A nanobody designed against UPF0102 protein ID47_10260

The target was UPF0102 protein ID47_10260 from Alphaproteobacteria, or possibly one domain of it: MKWTSYTKGLAAEYLASLFLLFKGYIPQARRYKTPWGEIDLIVKRGKTLVFVEVKKRKYLNCGLEAITAKQRKRIEKAGQVYLGSVNIDFNTVRFDVVIATPKRFYHLKDAWRTV

The starting nanobody, numbered sequentially rather than by an antibody scheme, was: DVQLVESGGGLVQPGGSLRLSCAASESISSTQAMAWYRQGPGEQRELVAVIYLLGVTKYADSVKGRFTISRDNAKNMVYLLMSNLRPEDTAVYYCNRFSDGPWGQGTQVTVSS

All structures and binding outcomes here were predicted by computation, and none was measured in an assay.

The first step paired Ala33Val in the binder's CDR1 with Tyr52Arg in CDR2, and ranked lower than the starting design. Neither design was reliably placed on the target, so no contacts explained the difference. The starting design remained the parent, the best design so far.

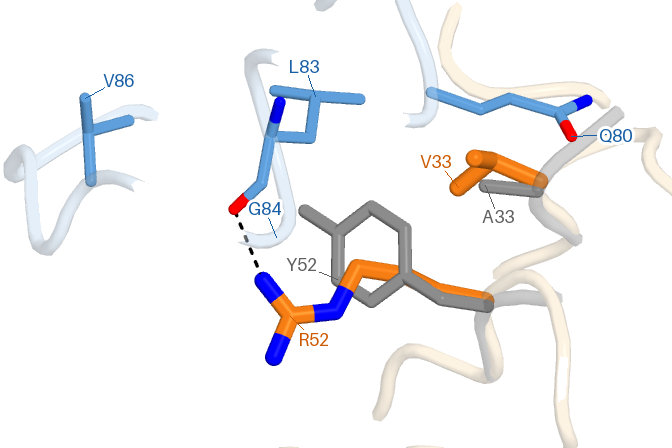
Ala33Val and Tyr52Arg near target Gln80, Leu83, Gly84 and Val86, with the parent overlaid on the variant's pose, old side chains gray, new ones orange and target residues blue. In every panel, a dashed line is a polar contact in that particular model; the text follows the consensus of the predictions, so the two can differ.

Gln32Tyr, in CDR1, was predicted to weaken binding. An aromatic ring replaced an amide, but the pose stayed too uncertain to show why that mattered.

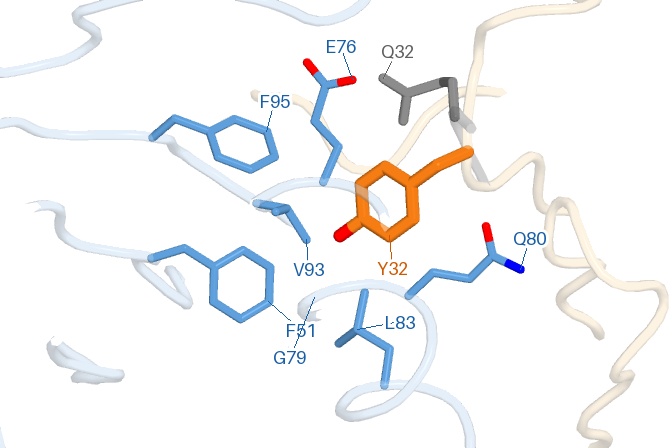
Gln32Tyr near target Gln80, Leu83, Val93 and Phe95, with the parent overlaid.

Ala33Leu with Phe98His, in CDR3, was less likely to bind, by the model. Enlarging one side chain and making the other more polar left the binder without a settled position.

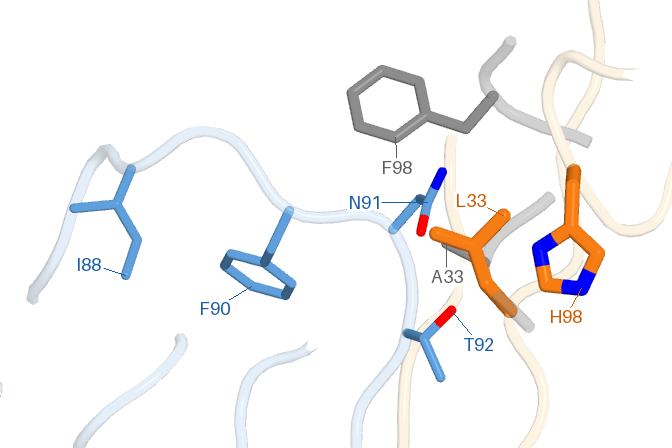
Ala33Leu and Phe98His beside target Ile88, Phe90, Asn91 and Thr92.

Gln32Tyr together with Tyr52Glu ranked lower. An acid at 52, like arginine earlier, gave no dependable pose, although neither charge was tried alone.

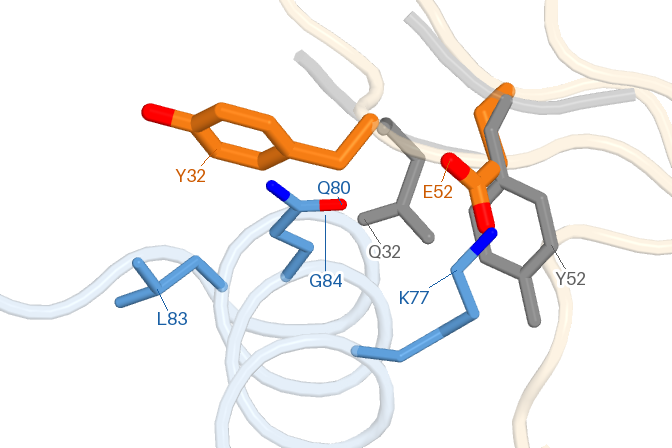
Gln32Tyr and Tyr52Glu near target Lys77, Gln80, Leu83 and Gly84, with the parent overlaid.

Leu54Ile, in CDR2, was expected to hurt. It moved the side chain's branch nearer the backbone, with no trustworthy contacts to interpret before or after.

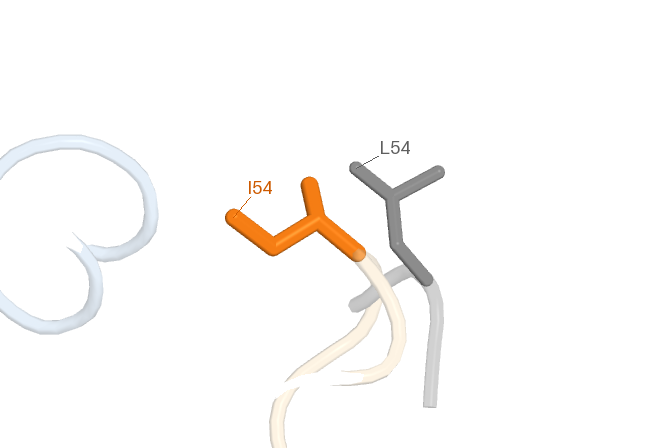
Leu54Ile with the parent overlaid and no target residue close enough to draw.

With Phe98Lys, predicted binding was far stronger. A well-defined complex appeared, in which Lys98 formed a salt bridge with target Asp89, hydrogen-bonded to the Phe90 backbone and to Asn91, and rested against Asn91. A flexible, positive side chain probably suited this polar target loop better than a phenyl ring. The variant became the parent.

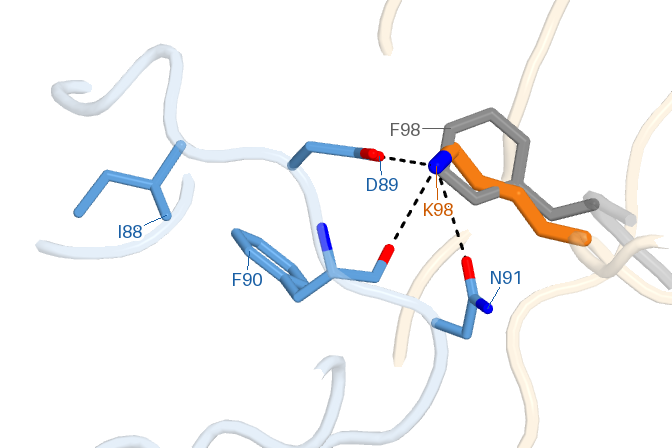
Phe98Lys beside target Ile88, Asp89, Phe90 and Asn91.

Ser30Pro in CDR1 and Val56Ile in CDR2 together ranked far lower. Ser30 had only grazed target Arg113, while Val56 had packed against the helix residues Gln80 and Leu83. The pose became uncertain, perhaps because proline constrained the loop or isoleucine crowded the helix.

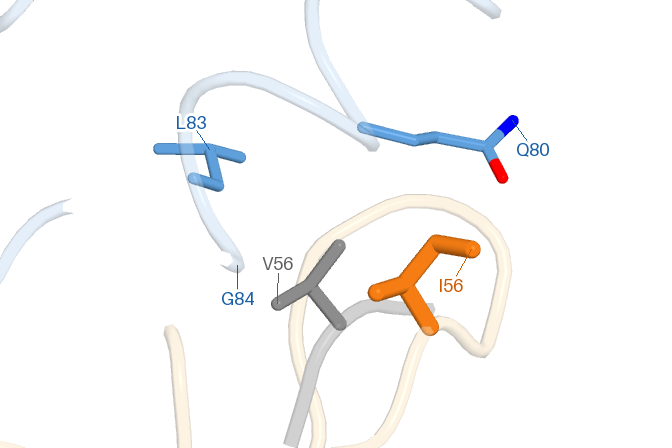
Val56Ile beside target Gln80, Leu83 and Gly84.

Ser29Glu, in CDR1, was predicted to weaken binding greatly. Ser29 had hydrogen-bonded to target Arg113. Glutamate could in principle pair with arginine, yet no stable placement emerged, suggesting that the site favored a short, neutral partner.

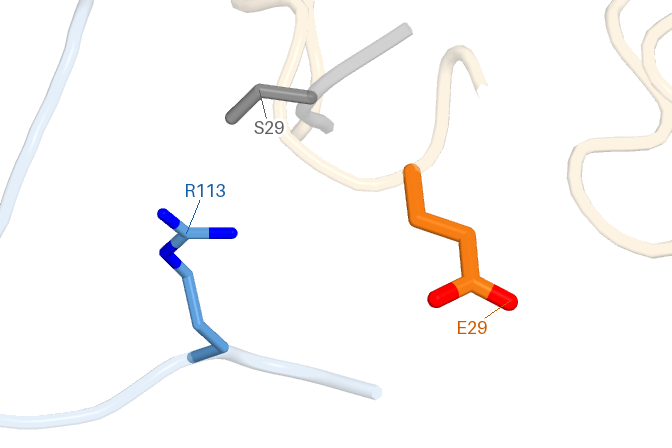
Ser29Glu near target Arg113, overlaid on the parent's pose.

Ser30Asn with Lys58His, in CDR2, was much less likely to bind, by the model. Lys58 had hydrogen-bonded to the backbone of target Leu83 and Val86, at the end of the helix, where exposed carbonyls suit a positive amine. Histidine may have lacked the reach and charge, but the swaps were not separated. The complex lost definition.

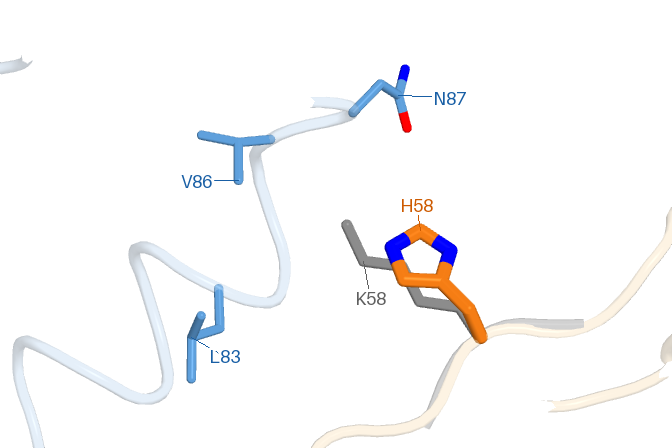
Lys58His near target Leu83, Val86 and Asn87, overlaid on the parent's pose.

Ala33Thr was expected to hurt badly. Ala33 had made a backbone-to-backbone hydrogen bond with target Asn91, and threonine left no reliable pose. So close an approach probably allowed little room for a branched side chain.

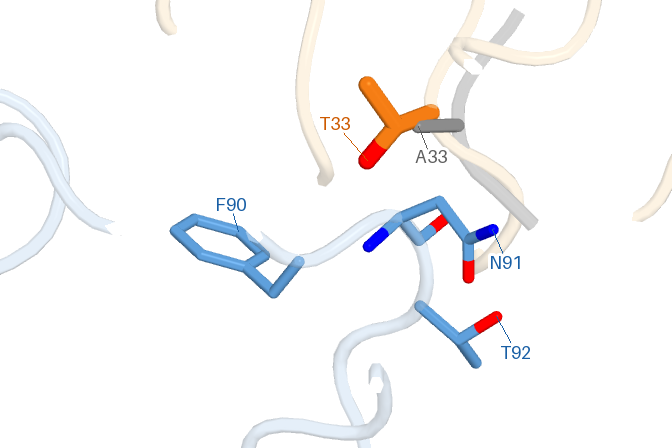
Ala33Thr beside target Phe90, Asn91 and Thr92.

Thr31Asn, in CDR1, was predicted to strengthen binding. Like threonine, Asn31 paired its backbone with that of the target strand residue Val93 and packed against Val93 and Arg113. Its amide added a hydrogen bond to the Val93 backbone, which plausibly outweighed binder Leu54 losing contact with target Phe95. The swap was kept.

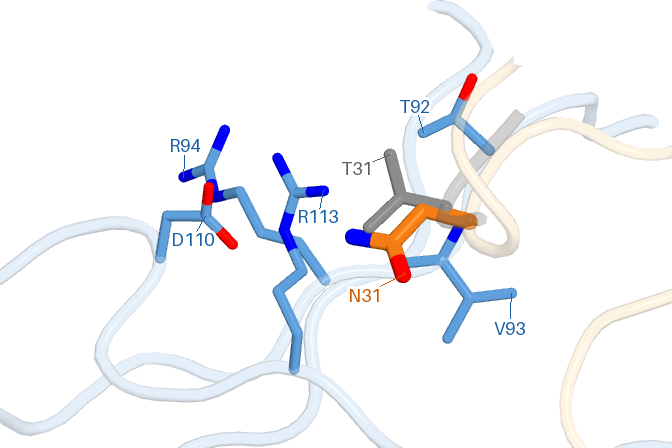
Thr31Asn beside target Thr92, Val93, Arg94 and Arg113.

Asn31Arg combined with Lys98Trp ranked far lower. The parent's bonds to target Val93 and to the loop from Asp89 to Asn91 gave way to an uncertain pose. Either a positive charge near target Arg113 or a large ring at the polar loop could have been responsible.

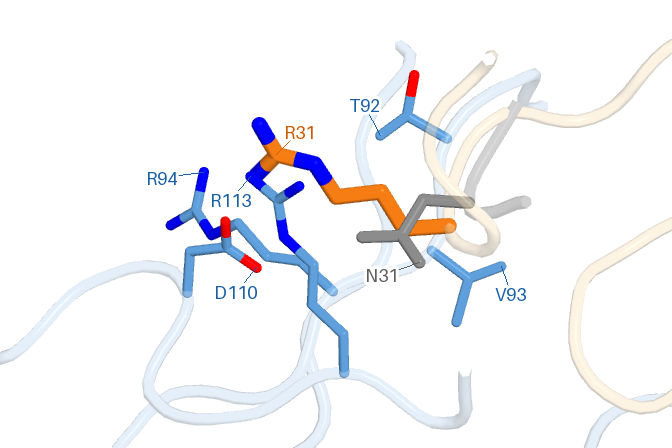
Asn31Arg beside target Thr92, Val93, Arg94 and Arg113.

Ser30Asn with Arg97Gln, in CDR3, was more likely to bind, by the model. Position 30 gave up a faint contact with target Thr114, Gln97 brushed Asn91 where arginine had made no lasting contact, and binder Leu54 came to rest on Thr114. These small shifts did not clearly explain the gain, and both swaps were carried forward. Asn30 was evidently tolerated, which cast suspicion on Lys58His in the earlier pairing.

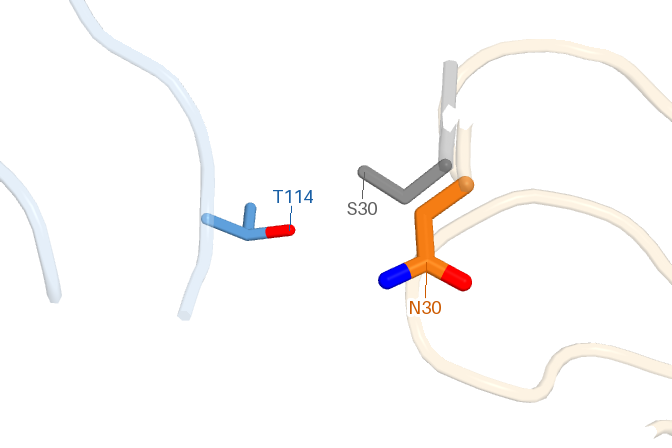
Ser30Asn beside target Thr114.

Leu53Ile, in CDR2, together with Lys98Asp was predicted to weaken binding. Ile53 kept leucine's packing against target Val93 and Thr114 but not Phe95. Asp98 formed a salt bridge with target Lys47 in place of lysine's bonds to Asp89, Phe90 and Asn91. In the binder's CDR1, Asn30 gained hydrogen bonds to Thr114, but Asn31 stopped packing against Val93, and Gln32 lost its bonds to Asn91 and Thr92. The new charge pair apparently could not offset these losses.

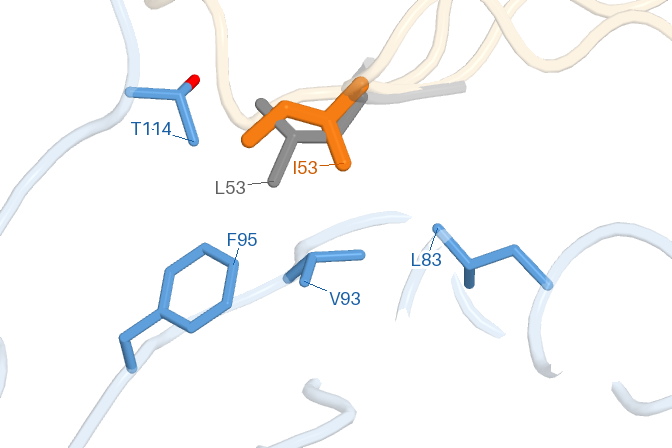
Leu53Ile beside target Leu83, Val93, Phe95 and Thr114.

For Asn31Tyr, predicted binding was much weaker. Asparagine's bonds to the target Val93 backbone disappeared along with any well-defined pose. The ring was probably too bulky to lie against the strand and could not mimic the amide.

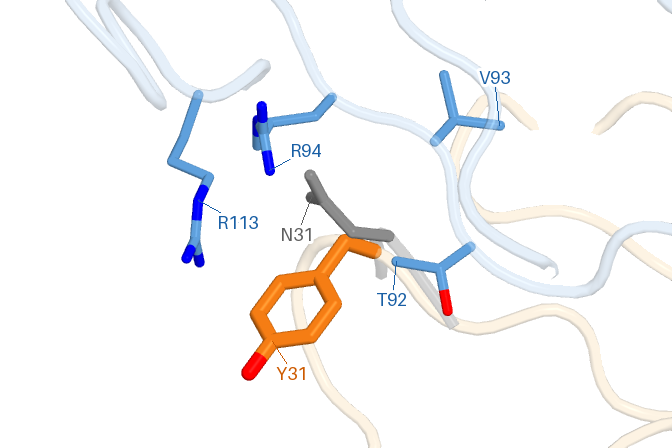
Asn31Tyr near target Thr92, Val93, Arg94 and Arg113, overlaid on the parent's pose.

Leu53Ile with Ser99Asn, in CDR3, ranked higher. Ile53 again held target Val93 and Thr114 without Phe95, and Asn99, like serine, only skimmed Lys47 and Asn91. Binder Leu54 shifted from target Thr114 to Gly79, and Lys98 lost its salt bridge with Asp89. The contacts did not account for the gain, and neither swap could be credited alone, but the result pointed to Lys98Asp as the earlier liability. This design became the parent.

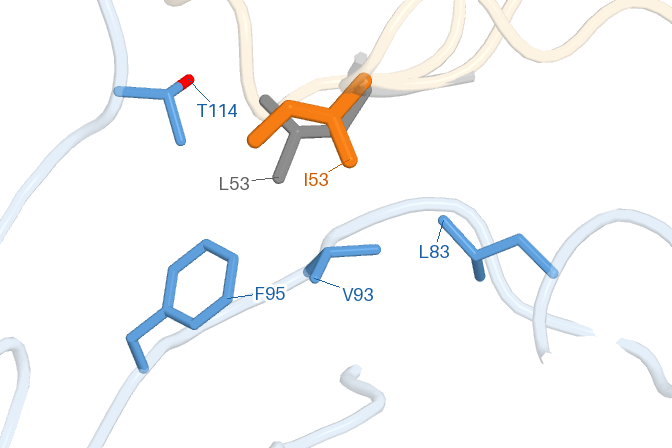
Leu53Ile beside target Leu83, Val93, Phe95 and Thr114.

Leu54Asn was expected to hurt severely. Leu54 had lain against Glu76, Gly79 and Gln80 of the target helix, with a backbone hydrogen bond to Gln80. With asparagine the placement became unreliable, probably because a shorter, polar side chain could not cover the flat patch at Gly79.

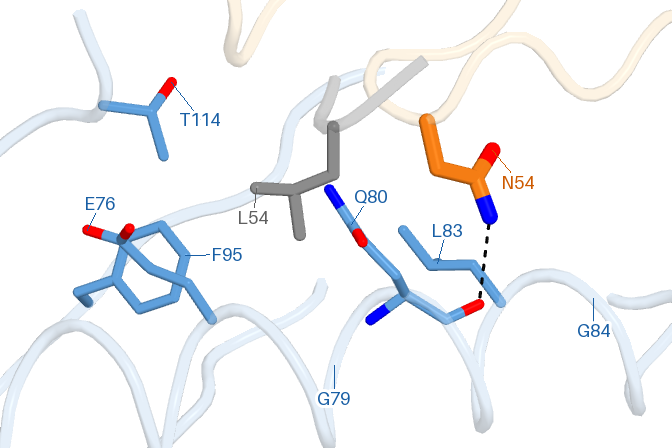
Leu54Asn beside target Glu76, Gly79, Gln80 and Phe95.

Asn31Thr, restoring the original residue, ranked far lower. Asn31 had both bonded to and packed against target Val93, and without it the pose was no longer secure. Threonine had supported a defined complex earlier, so the intervening swaps may have increased reliance on the amide.

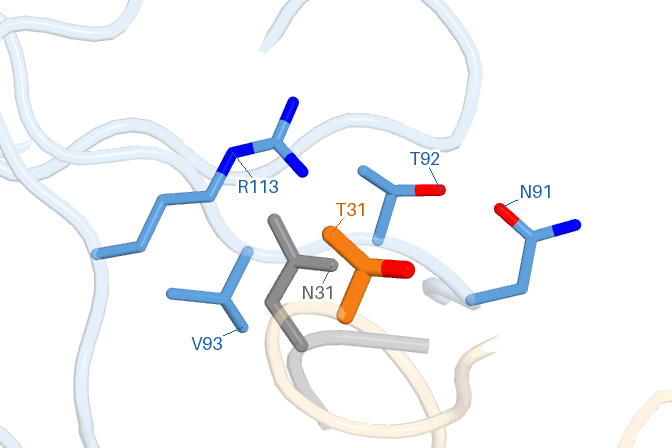
Asn31Thr beside target Asn91, Thr92, Val93 and Arg113.

The best design carried Ser30Asn, Thr31Asn, Leu53Ile, Arg97Gln, Phe98Lys and Ser99Asn, had a confidently modelled interface, and ranked far higher than the start: DVQLVESGGGLVQPGGSLRLSCAASESISNNQAMAWYRQGPGEQRELVAVIYILGVTKYADSVKGRFTISRDNAKNMVYLLMSNLRPEDTAVYYCNQKNDGPWGQGTQVTVSS

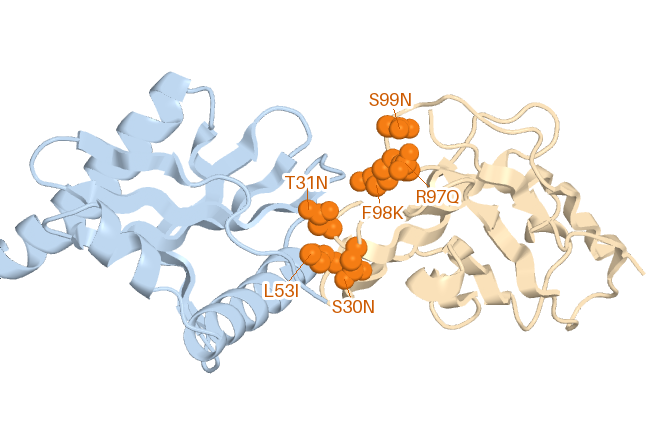
The final complex, with the target pale blue, the binder pale orange and side chains differing from the start as orange spheres.

The predictions favored a binder whose CDR1 backbone paired with target Asn91 and Val93, with a compact amide at 31 and a small alanine at 33. Polar neighbors supported it: binder Ser29 bonded to target Arg113, Asn30 to Thr114, and Gln32 to Asn91 and Thr92. CDR2 supplied hydrophobic packing, with Tyr52 on target Phe90, Ile53 on Val93 and Thr114, and Leu54 and Val56 on the helix around Gln80.

Lysine was favored at binder position 58, reaching the target backbone at Leu83 and Val86, and at 98, where bonds to Phe90 and Asn91 persisted after the Asp89 salt bridge had gone. Binder Asp100 paired with target Lys47. Single swaps argued against glutamate at 29, tyrosine or threonine at 31, threonine at 33, asparagine at 54 and phenylalanine at 98. Arginine at 31, histidine at 58, and tryptophan or aspartate at 98 also appeared unfavorable, though only in paired swaps.